# Shaping a minibinder against phosphoribosylformylglycinamidine synthase

The target is phosphoribosylformylglycinamidine synthase, an enzyme of purine biosynthesis, from an unclassified Elusimicrobiota bacterium; the sequence may represent just one domain. The site spans several helices, along with neighboring strands and loops, and mixes hydrophobic patches with charged side chains.

Target sequence: MIIEIWTKEKYAASEDAGFIGRMAHAGLKVKAARLSRLYRVEGEFSRAEFERLGKELLTDPITEKYSLSQWKPGLKSAWRVEVWLKDSVTDVVGESVKGAIADVLGREPKTVRFGRAYYAACESEPKLKHAVVKTLVNEIVNKFKIEKI

The starting binder has 74 residues and meets the site with two helices joined by a loop.

Starting binder: SREEYEQILQYYQQQLENYLADLAEQARAQAAGIDDEEDREALVADALRDYHHVARLYRRRIERIERMIREQQQ

This is the structural model for those sequences.
């Protein structure tokens, strides 16, 4: 199960502008952007338990929303960049969340991985890939994918 | 018991310190692969958000345990 968490539109302007500026430094014009955090939780939990993790553990209810399905941010002509640590690399955020889930639910998930999603409205996938490799990832420790949305 | 909750509290405080140290090391390793200084600074800023996220998760757990300790003092 992947839990996706994003800043409410009301509070997102600064982080969105920051990402757009970073892409511009890499030579990519991004018209609009949204960002999210991803938690891939593997374990024998009910849907109600996954809802509890999203609602009560992982999300700041004042500034953020969550979904157990992939977020659809309403961007036109956009791409989704998904970034994770490679499976062979220790995931410090994932390990902290694994411990937190065990404390909340009374049993440990098998694995927890932390990732990020970047939603970028732009016209050039090759330029987006170049910007991602230049600014968002270290290909020694990260894996990523880009998909049209 | 109160003693058990106090031992759990100390464990979580130590876990927070350990995770923050490991996260700092992970951030430096990720940034080392980036040649441009501005791009490195942007990646470090991303990692600082990870610090705040991890700290927030552990502080929530610490606060829950502290509340349990207070409730047992009645």
């Amino acid at each position: 199960m992947i839990i996706e968490i994003w800043t409410k539109e009301k509070y997102a302007a600064s982080e969105d502008a920051g990402f757009i500026g970073r892409m511009a430094h890499a030579g990519l014009k991004v018209k609009a952007a949204r960002l999210s955090r991803l938690y891939r939780v593997e374990g024998e939990f009910s849907r109600a338990e996954f809802e509890r993790l999203g609602k009560e553990l992982l999300t700041d209810p004042i500034t953020e929303k969550y979904s157990l399905s992939q977020w659809k941010p309403g961007l036109k002509s956009a791409w989704r960049v998904e970034v994770w640590l490679k499976d062979s690399v220790t995931d410090v955020v994932g390990e902290s969340v694994k411990g937190a889930i065990a404390d909340v639910l009374g049993r440990e998930p098998k694995t927890v991985r932390f990732g990020r999603a970047y939603y970028a409205a732009c016209e050039s996938e090759p330029k987006l890939k170049h910007a991602v490799v230049k600014t968002l990832v270290n290909e020694i420790v990260n894996k990523f994918k880009i998909e049209k949305i | 018991s109160r003693e058990e909750y106090e031992q759990i509290l100390q464990y979580y405080q130590q876990q927070l310190e350990n995770y923050l140290a490991d996260l700092a090391e992970q951030a430096r390793a990720q940034a080392a692969g980036i040649d441009d200084e501005e791009d490195r600074e942007a990646l470090v800023a991303d990692a600082l958000r990870d610090y705040h996220h991890v700290a927030r998760l552990y502080r929530r757990r610490i606060e829950r345990i502290e509340r349990m300790i207070r409730e047992q003092q009645q």

All structures and binding effects here are model predictions, not experimental findings. Each candidate is made from the best design so far, called the parent, and compared with it. Replacements always refer to the binder.

## Along the second helix

With Glu38 to Asp, Asp39 to Trp and Asp46 to Ser, the first candidate is predicted to grip the target worse. In the parent, these residues touch the target's His25, Thr135 and Arg22, respectively, the last through a salt bridge. Serine cannot supply that charge, but the model cannot place the candidate reliably, so the cause stays open.

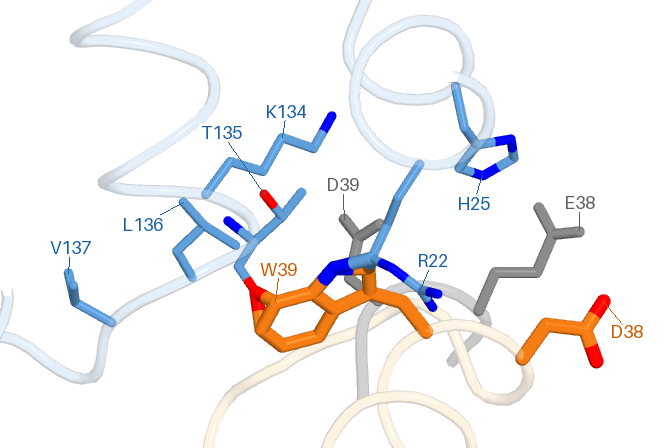
Asp39 to Trp and Glu38 to Asp near the target's Arg22, His25 and Thr135, with old side chains gray, new ones orange and target residues blue. Here and below, any dashes link polar atoms that lie close in one sampled model; the discussion ignores those that don't recur across predictions.

For the Asp50 to Lys and Leu57 to Arg variant, the modelled interface binds worse, with no dependable pose. The parent's Asp50 pairs with the target's Arg116, and its Leu57 rests against the target's own Leu57. Positive charges plausibly suit neither an arginine neighbor nor a hydrophobic patch.

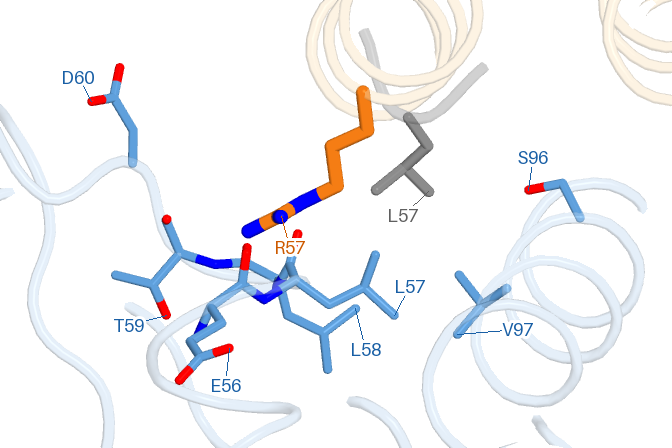
Leu57 to Arg, laid onto the parent's pose, near the target's Leu57, Leu58 and Val97.

By the model's reckoning, Asp39 to Val alone makes a stronger binder, which becomes the parent. Valine keeps the contact with the target's Thr135 and adds Lys134, suggesting that a compact nonpolar group fits here better than a carboxylate. Elsewhere, the binder's Asp36 gains a hydrogen bond to the target's His25, while its Ala29 loses one to Asn138.

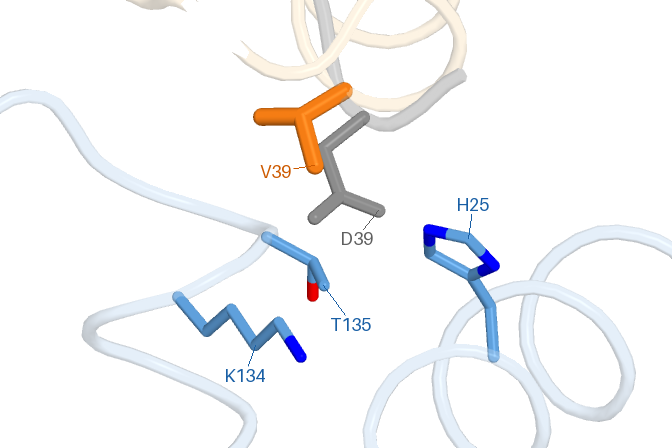
Asp39 to Val beside the target's His25, Lys134 and Thr135.

## The hydrophobic contacts and their borders

When Leu23 to Phe is combined with Asp46 to Ile, affinity will probably fall sharply. The parent's Leu23 leans on the target's Val92, and Asp46 pairs with its Arg22. The new pose is uncertain, but a bulkier ring may crowd the first spot, and isoleucine cannot form a salt bridge at the second.

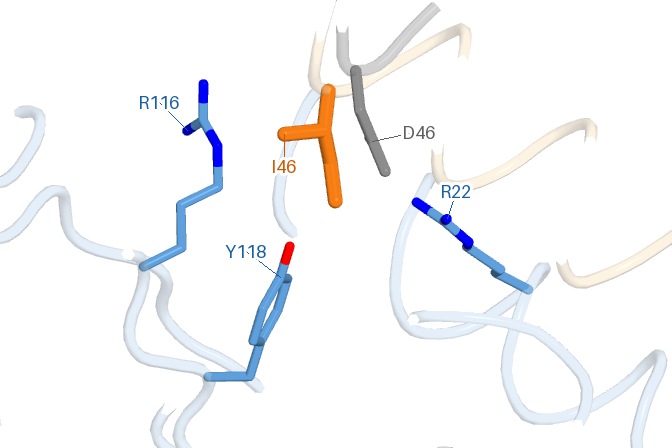
Asp46 to Ile, laid onto the parent's pose, near the target's Arg22 and Arg116.

Introducing Ile34 to Tyr and Leu43 to Val greatly decreases predicted affinity. The parent's Ile34 only grazes the target's Asn138, and Leu43 only brushes Arg22 and residues 135 to 137. Such light contacts do not explain the drop, and the candidate has no trustworthy pose.

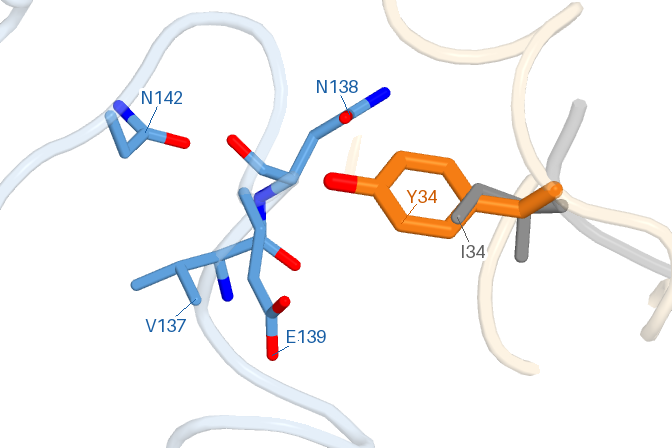
Ile34 to Tyr, laid onto the parent's pose, near the target's Val137, Asn138 and Asn142.

If the binder takes Leu57 to Asp and Arg60 to Glu, it is expected to bind much less strongly, and its placement becomes unclear. The parent's Leu57 sits among the target's Leu57, Val97 and Ala100, where burying a charge is probably costly. Glutamate also cannot donate the hydrogen bond that Arg60 gives to the backbone of the target's Leu57.

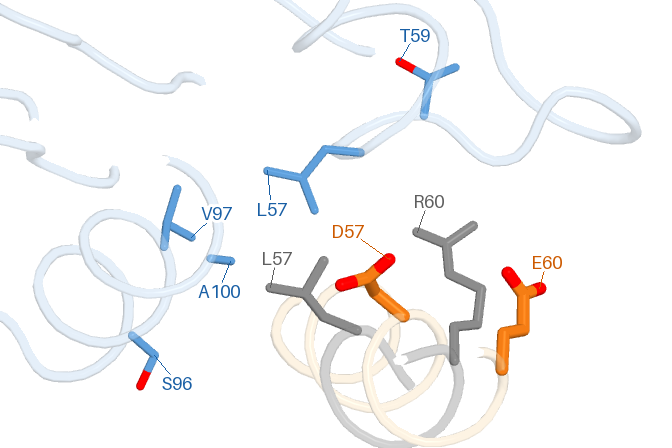
Leu57 to Asp and Arg60 to Glu near the target's Leu57, Val97 and Ala100.

With Leu23 to Met, Ala42 to Glu and Leu43 to Phe, the computed grip is worse. Glu42 adds a salt bridge to the target's Arg22, and Phe43 settles against Val137, Asn138 and Asn142. But the binder shifts: positions 22 and 23 leave the target's Val92, and Asp36 and Glu38 lose their hydrogen bonds to its His25. The new contacts apparently fail to repay these losses.

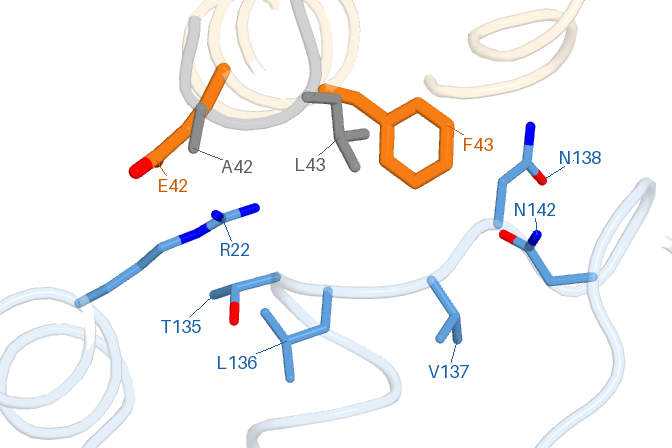
Leu43 to Phe and Ala42 to Glu near the target's Arg22, Val137, Asn138 and Asn142.

## Around the target's Arg116

For the Arg49 to Ser variant, the interface is predicted to bind no differently, so the parent stays. Arg49 lies close to the target's like-charged Arg116, which serine hardly reaches. Any relief may be offset by contacts lost between the binder's Leu57 and the target's Val97, and between Arg60 and the target's backbone.

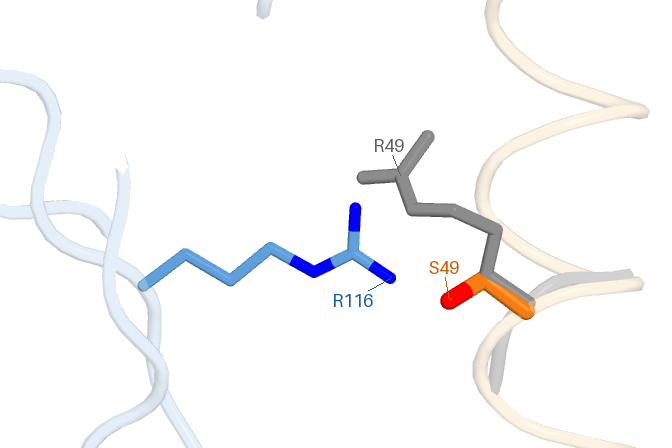
Arg49 to Ser beside the target's Arg116.

By the model's reckoning, Ala31 to Lys with Arg49 to Glu gives a far weaker binder. The parent's Ala31 just skims the target's Asn138. Glutamate at 49 might be expected to attract the target's Arg116, but no reliable pose emerges, and the old contacts do not explain the result.

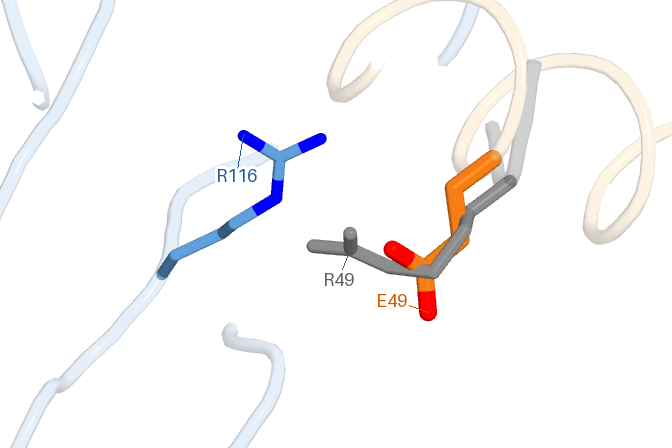
Arg49 to Glu beside the target's Arg116.

## The target's Arg22, His25 and Val92

With Tyr19 to Phe and Glu38 to Tyr, affinity will probably increase, and this candidate becomes the parent. Without its hydroxyl, the ring at 19 trades the target's Glu95 for the nonpolar Val92 while keeping Ser96. Tyr38 gives up a hydrogen bond to the target's His25 but lies against both His25 and Arg22, flat groups that suit an aromatic partner. Either replacement could be responsible.

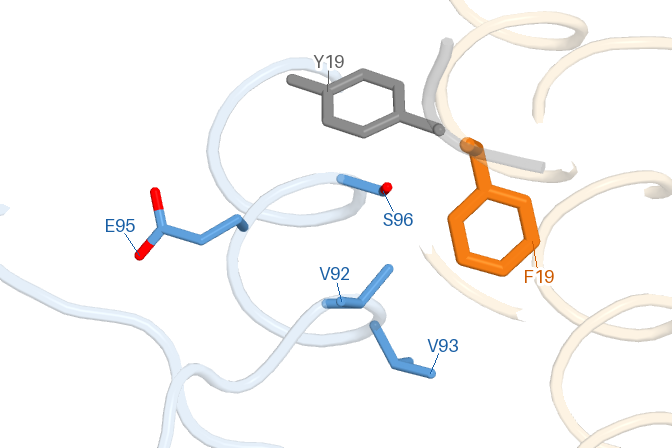
Tyr19 to Phe near the target's Val92, Glu95 and Ser96.

Introducing Asp36 to Asn and Ala42 to Asp sharply lowers predicted affinity and leaves the pose unresolved. The parent's Asp36 hydrogen bonds to the target's His25, and Ala42 nestles against its Arg22. Both acids tried at 42 appear in weaker candidates, hinting that a small neutral residue fits better, though neither is tested alone.

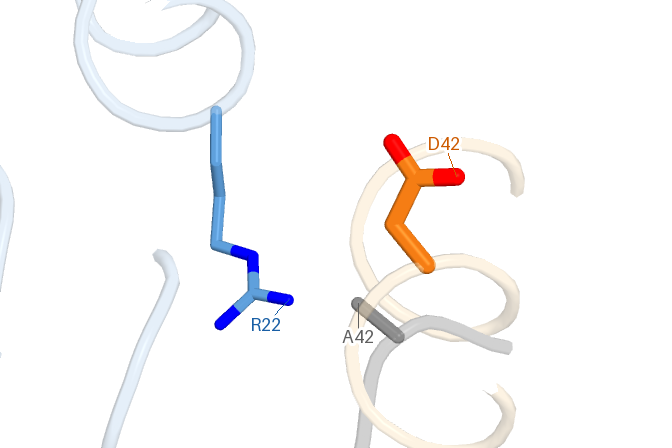
Ala42 to Asp beside the target's Arg22.

If the binder takes Asp22 to Leu, it is expected to bind about as strongly, and the parent is kept. Both side chains touch the target's Val92. The contact may be too exposed for extra hydrophobicity to help.

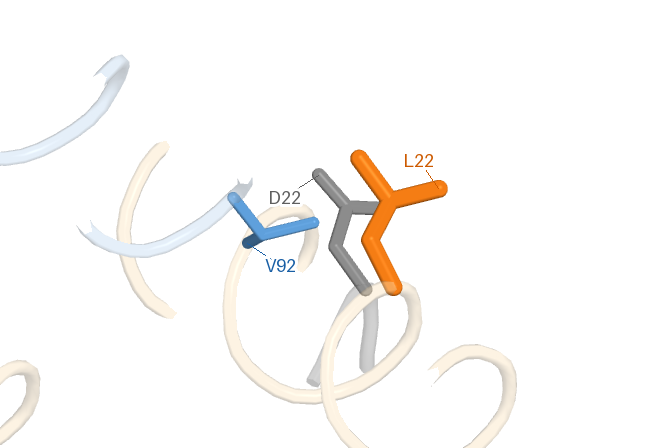
Asp22 to Leu beside the target's Val92.

## The target's Leu57 and the helix bearing Val97

With Ala29 to Leu and Leu57 to Ile, the modelled grip is better, and both are carried forward. Neither residue at 29 makes lasting contact with the target. Ile57 keeps the target's Leu57 but lets go of Leu58, and the binder's Val54 loses its packing against the target's Val93. The contacts do not account for the gain.

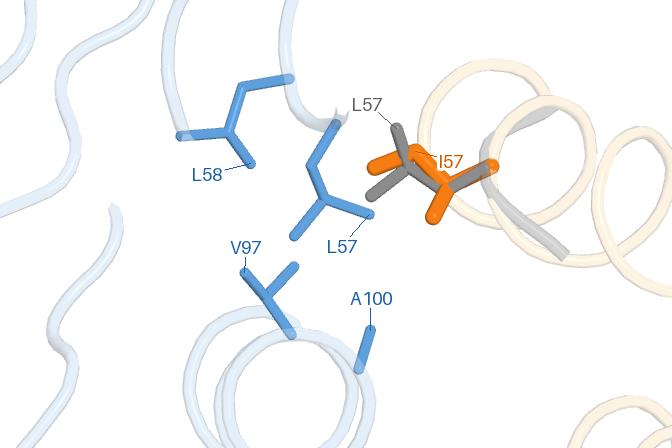
Leu57 to Ile near the target's Leu57, Leu58, Val97 and Ala100.

For the variant with Asp46 to Leu, Arg49 to Tyr and Val54 to Glu, the computed interface binds far worse. Glu54 gains a hydrogen bond to the target's Tyr39, but brings a charge against Val93, which valine touched lightly. Tyr49 scarcely meets the target, and Leu46 forfeits the salt bridge to its Arg22. Every candidate lacking Asp46 is predicted to be weaker, which suggests that bridge matters, although other replacements always accompany its loss.

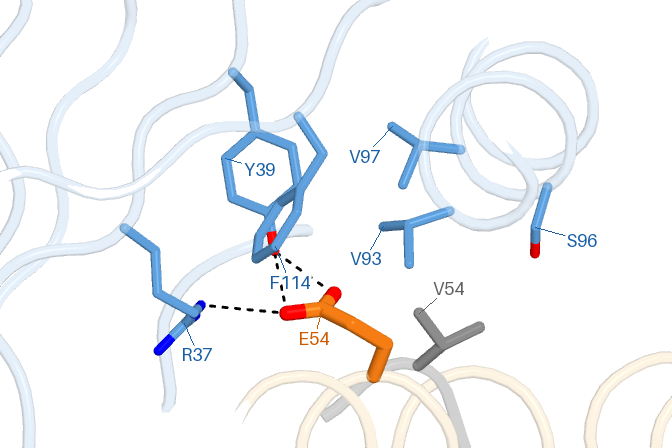
Val54 to Glu near the target's Tyr39, Val93 and Val97.

By the model's reckoning, Ile57 to Pro makes a much weaker binder than the parent. Proline still touches the target's Leu57, so the contacts offer little explanation. It lacks the backbone hydrogen that helical bonding requires, and probably strains the binder's second helix.

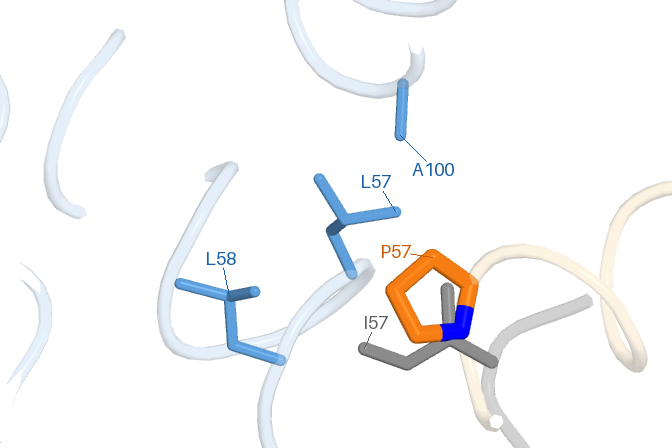
Ile57 to Pro near the target's Leu57, Leu58 and Ala100.

With Tyr58 to Phe, affinity will probably stay put, and the parent remains. Tyrosine hydrogen bonds to the backbone of the target's Ser96, whereas phenylalanine simply rests against that residue. The hydroxyl seems to bring little net benefit.

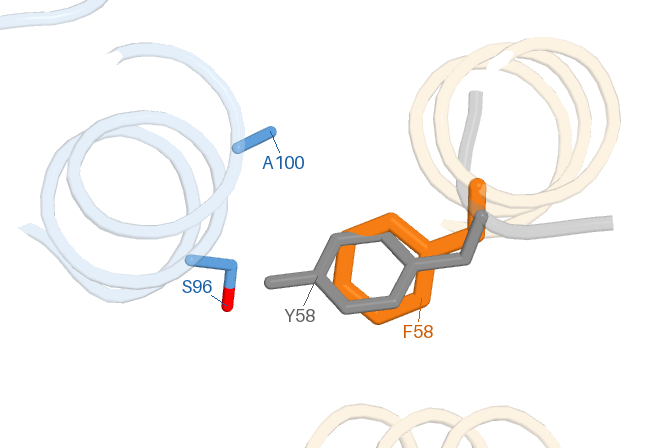
Tyr58 to Phe beside the target's Ser96 and Ala100.

## The binder's loop and the edges of the site

Introducing Tyr12 to Gln, Ile34 to Phe and Arg56 to Gln increases predicted affinity, giving a new parent. Where Ile34 has no stable contact, Phe34 lies against the target's Lys134, Val137 and Asn138. Both glutamines stand clear of the target: position 12 gives up its hydrogen bond to Asp103, and position 56 sheds both a salt bridge with Glu64 and an unfavorable approach to Arg37. The binder's Val54 and Ile57 also gain packing against the target's Val97. The new ring may help, but it is not tested alone, and the similar tyrosine appears in a much weaker candidate alongside Leu43 to Val.

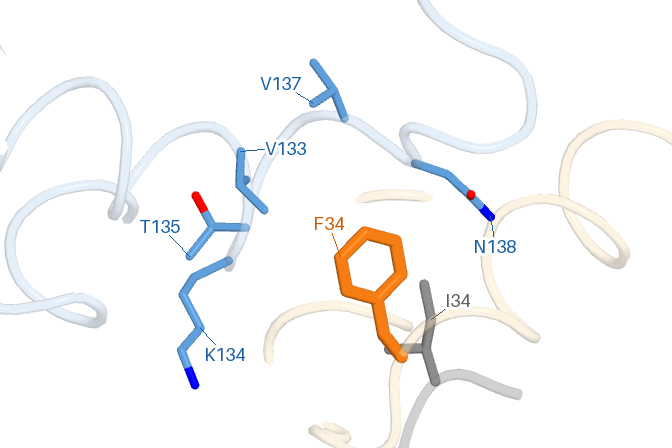
Ile34 to Phe near the target's Lys134, Val137 and Asn138.

If the binder takes Leu23 to His, Asp36 to Ser and His52 to Ala, it is expected to bind far less strongly. His23 presses on the target's Val92, which leucine only brushes, and position 52 stays out of contact. Ser36 keeps the hydrogen bond to the target's His25 but loses the packing. The binder's Gln26, Gln30 and Asp50 also lose contacts with the target's Val92, Asn142 and Val93, respectively, so the harm may be spread across the interface.

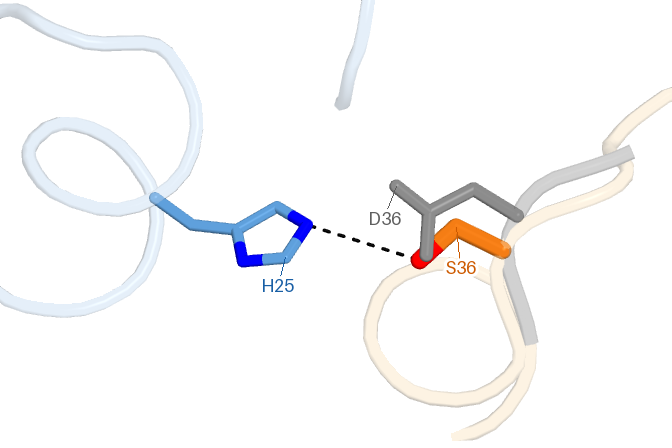
Asp36 to Ser beside the target's His25.

## What this target wants from a binder

The best design is the parent formed by Tyr12 to Gln, Ile34 to Phe and Arg56 to Gln, which also inherits Phe19, Leu29, Tyr38, Val39 and Ile57. It is predicted to bind far better than the start, with a confidently modelled interface.

Final binder: SREEYEQILQYQQQQLENFLADLAEQARLQAAGFDDEYVREALVADALRDYHHVAQIYRRRIERIERMIREQQQ

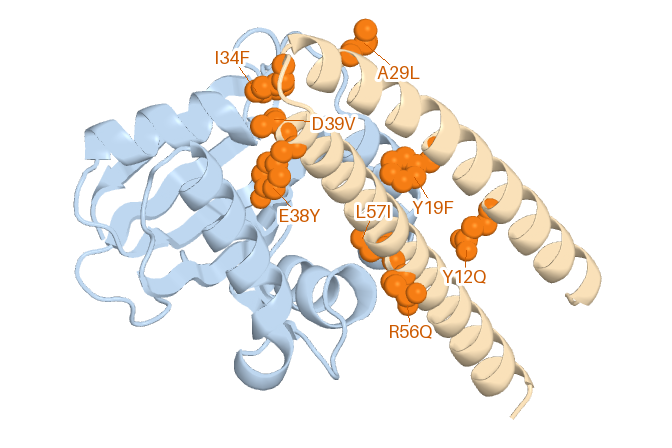
The final complex, with the target pale blue, the binder pale orange and side chains that differ from the start as orange spheres.

The predictions favor nonpolar side chains along the target's hydrophobic stretch: the binder's Phe19 against Val92 and Val93, Val54 against Val97, and Ile57 against Leu57 and Val97. Near the binder's loop, they favor Val39 against the target's Thr135, the only gain traced to a single replacement. With less certainty, they favor rings at 34, against the target's Lys134, Val137 and Asn138, and at 38, against its Arg22 and His25.

The favored designs also keep their polar anchors. The binder's Asp46 and Asp50 pair with the target's Arg22 and Arg116, Asp36 bonds to His25, Arg60 to the Leu57 backbone, and Arg61 pairs with Asp103. There is apparent slack in the binder for leucine at 22, serine at 49 and phenylalanine at 58.

The predictions argue clearly against proline at binder position 57. On evidence from combined replacements, they also discourage charges at 54 or 57, acids at 42, removing the aspartates at 36, 46 or 50, and disturbing Leu23 or Leu43.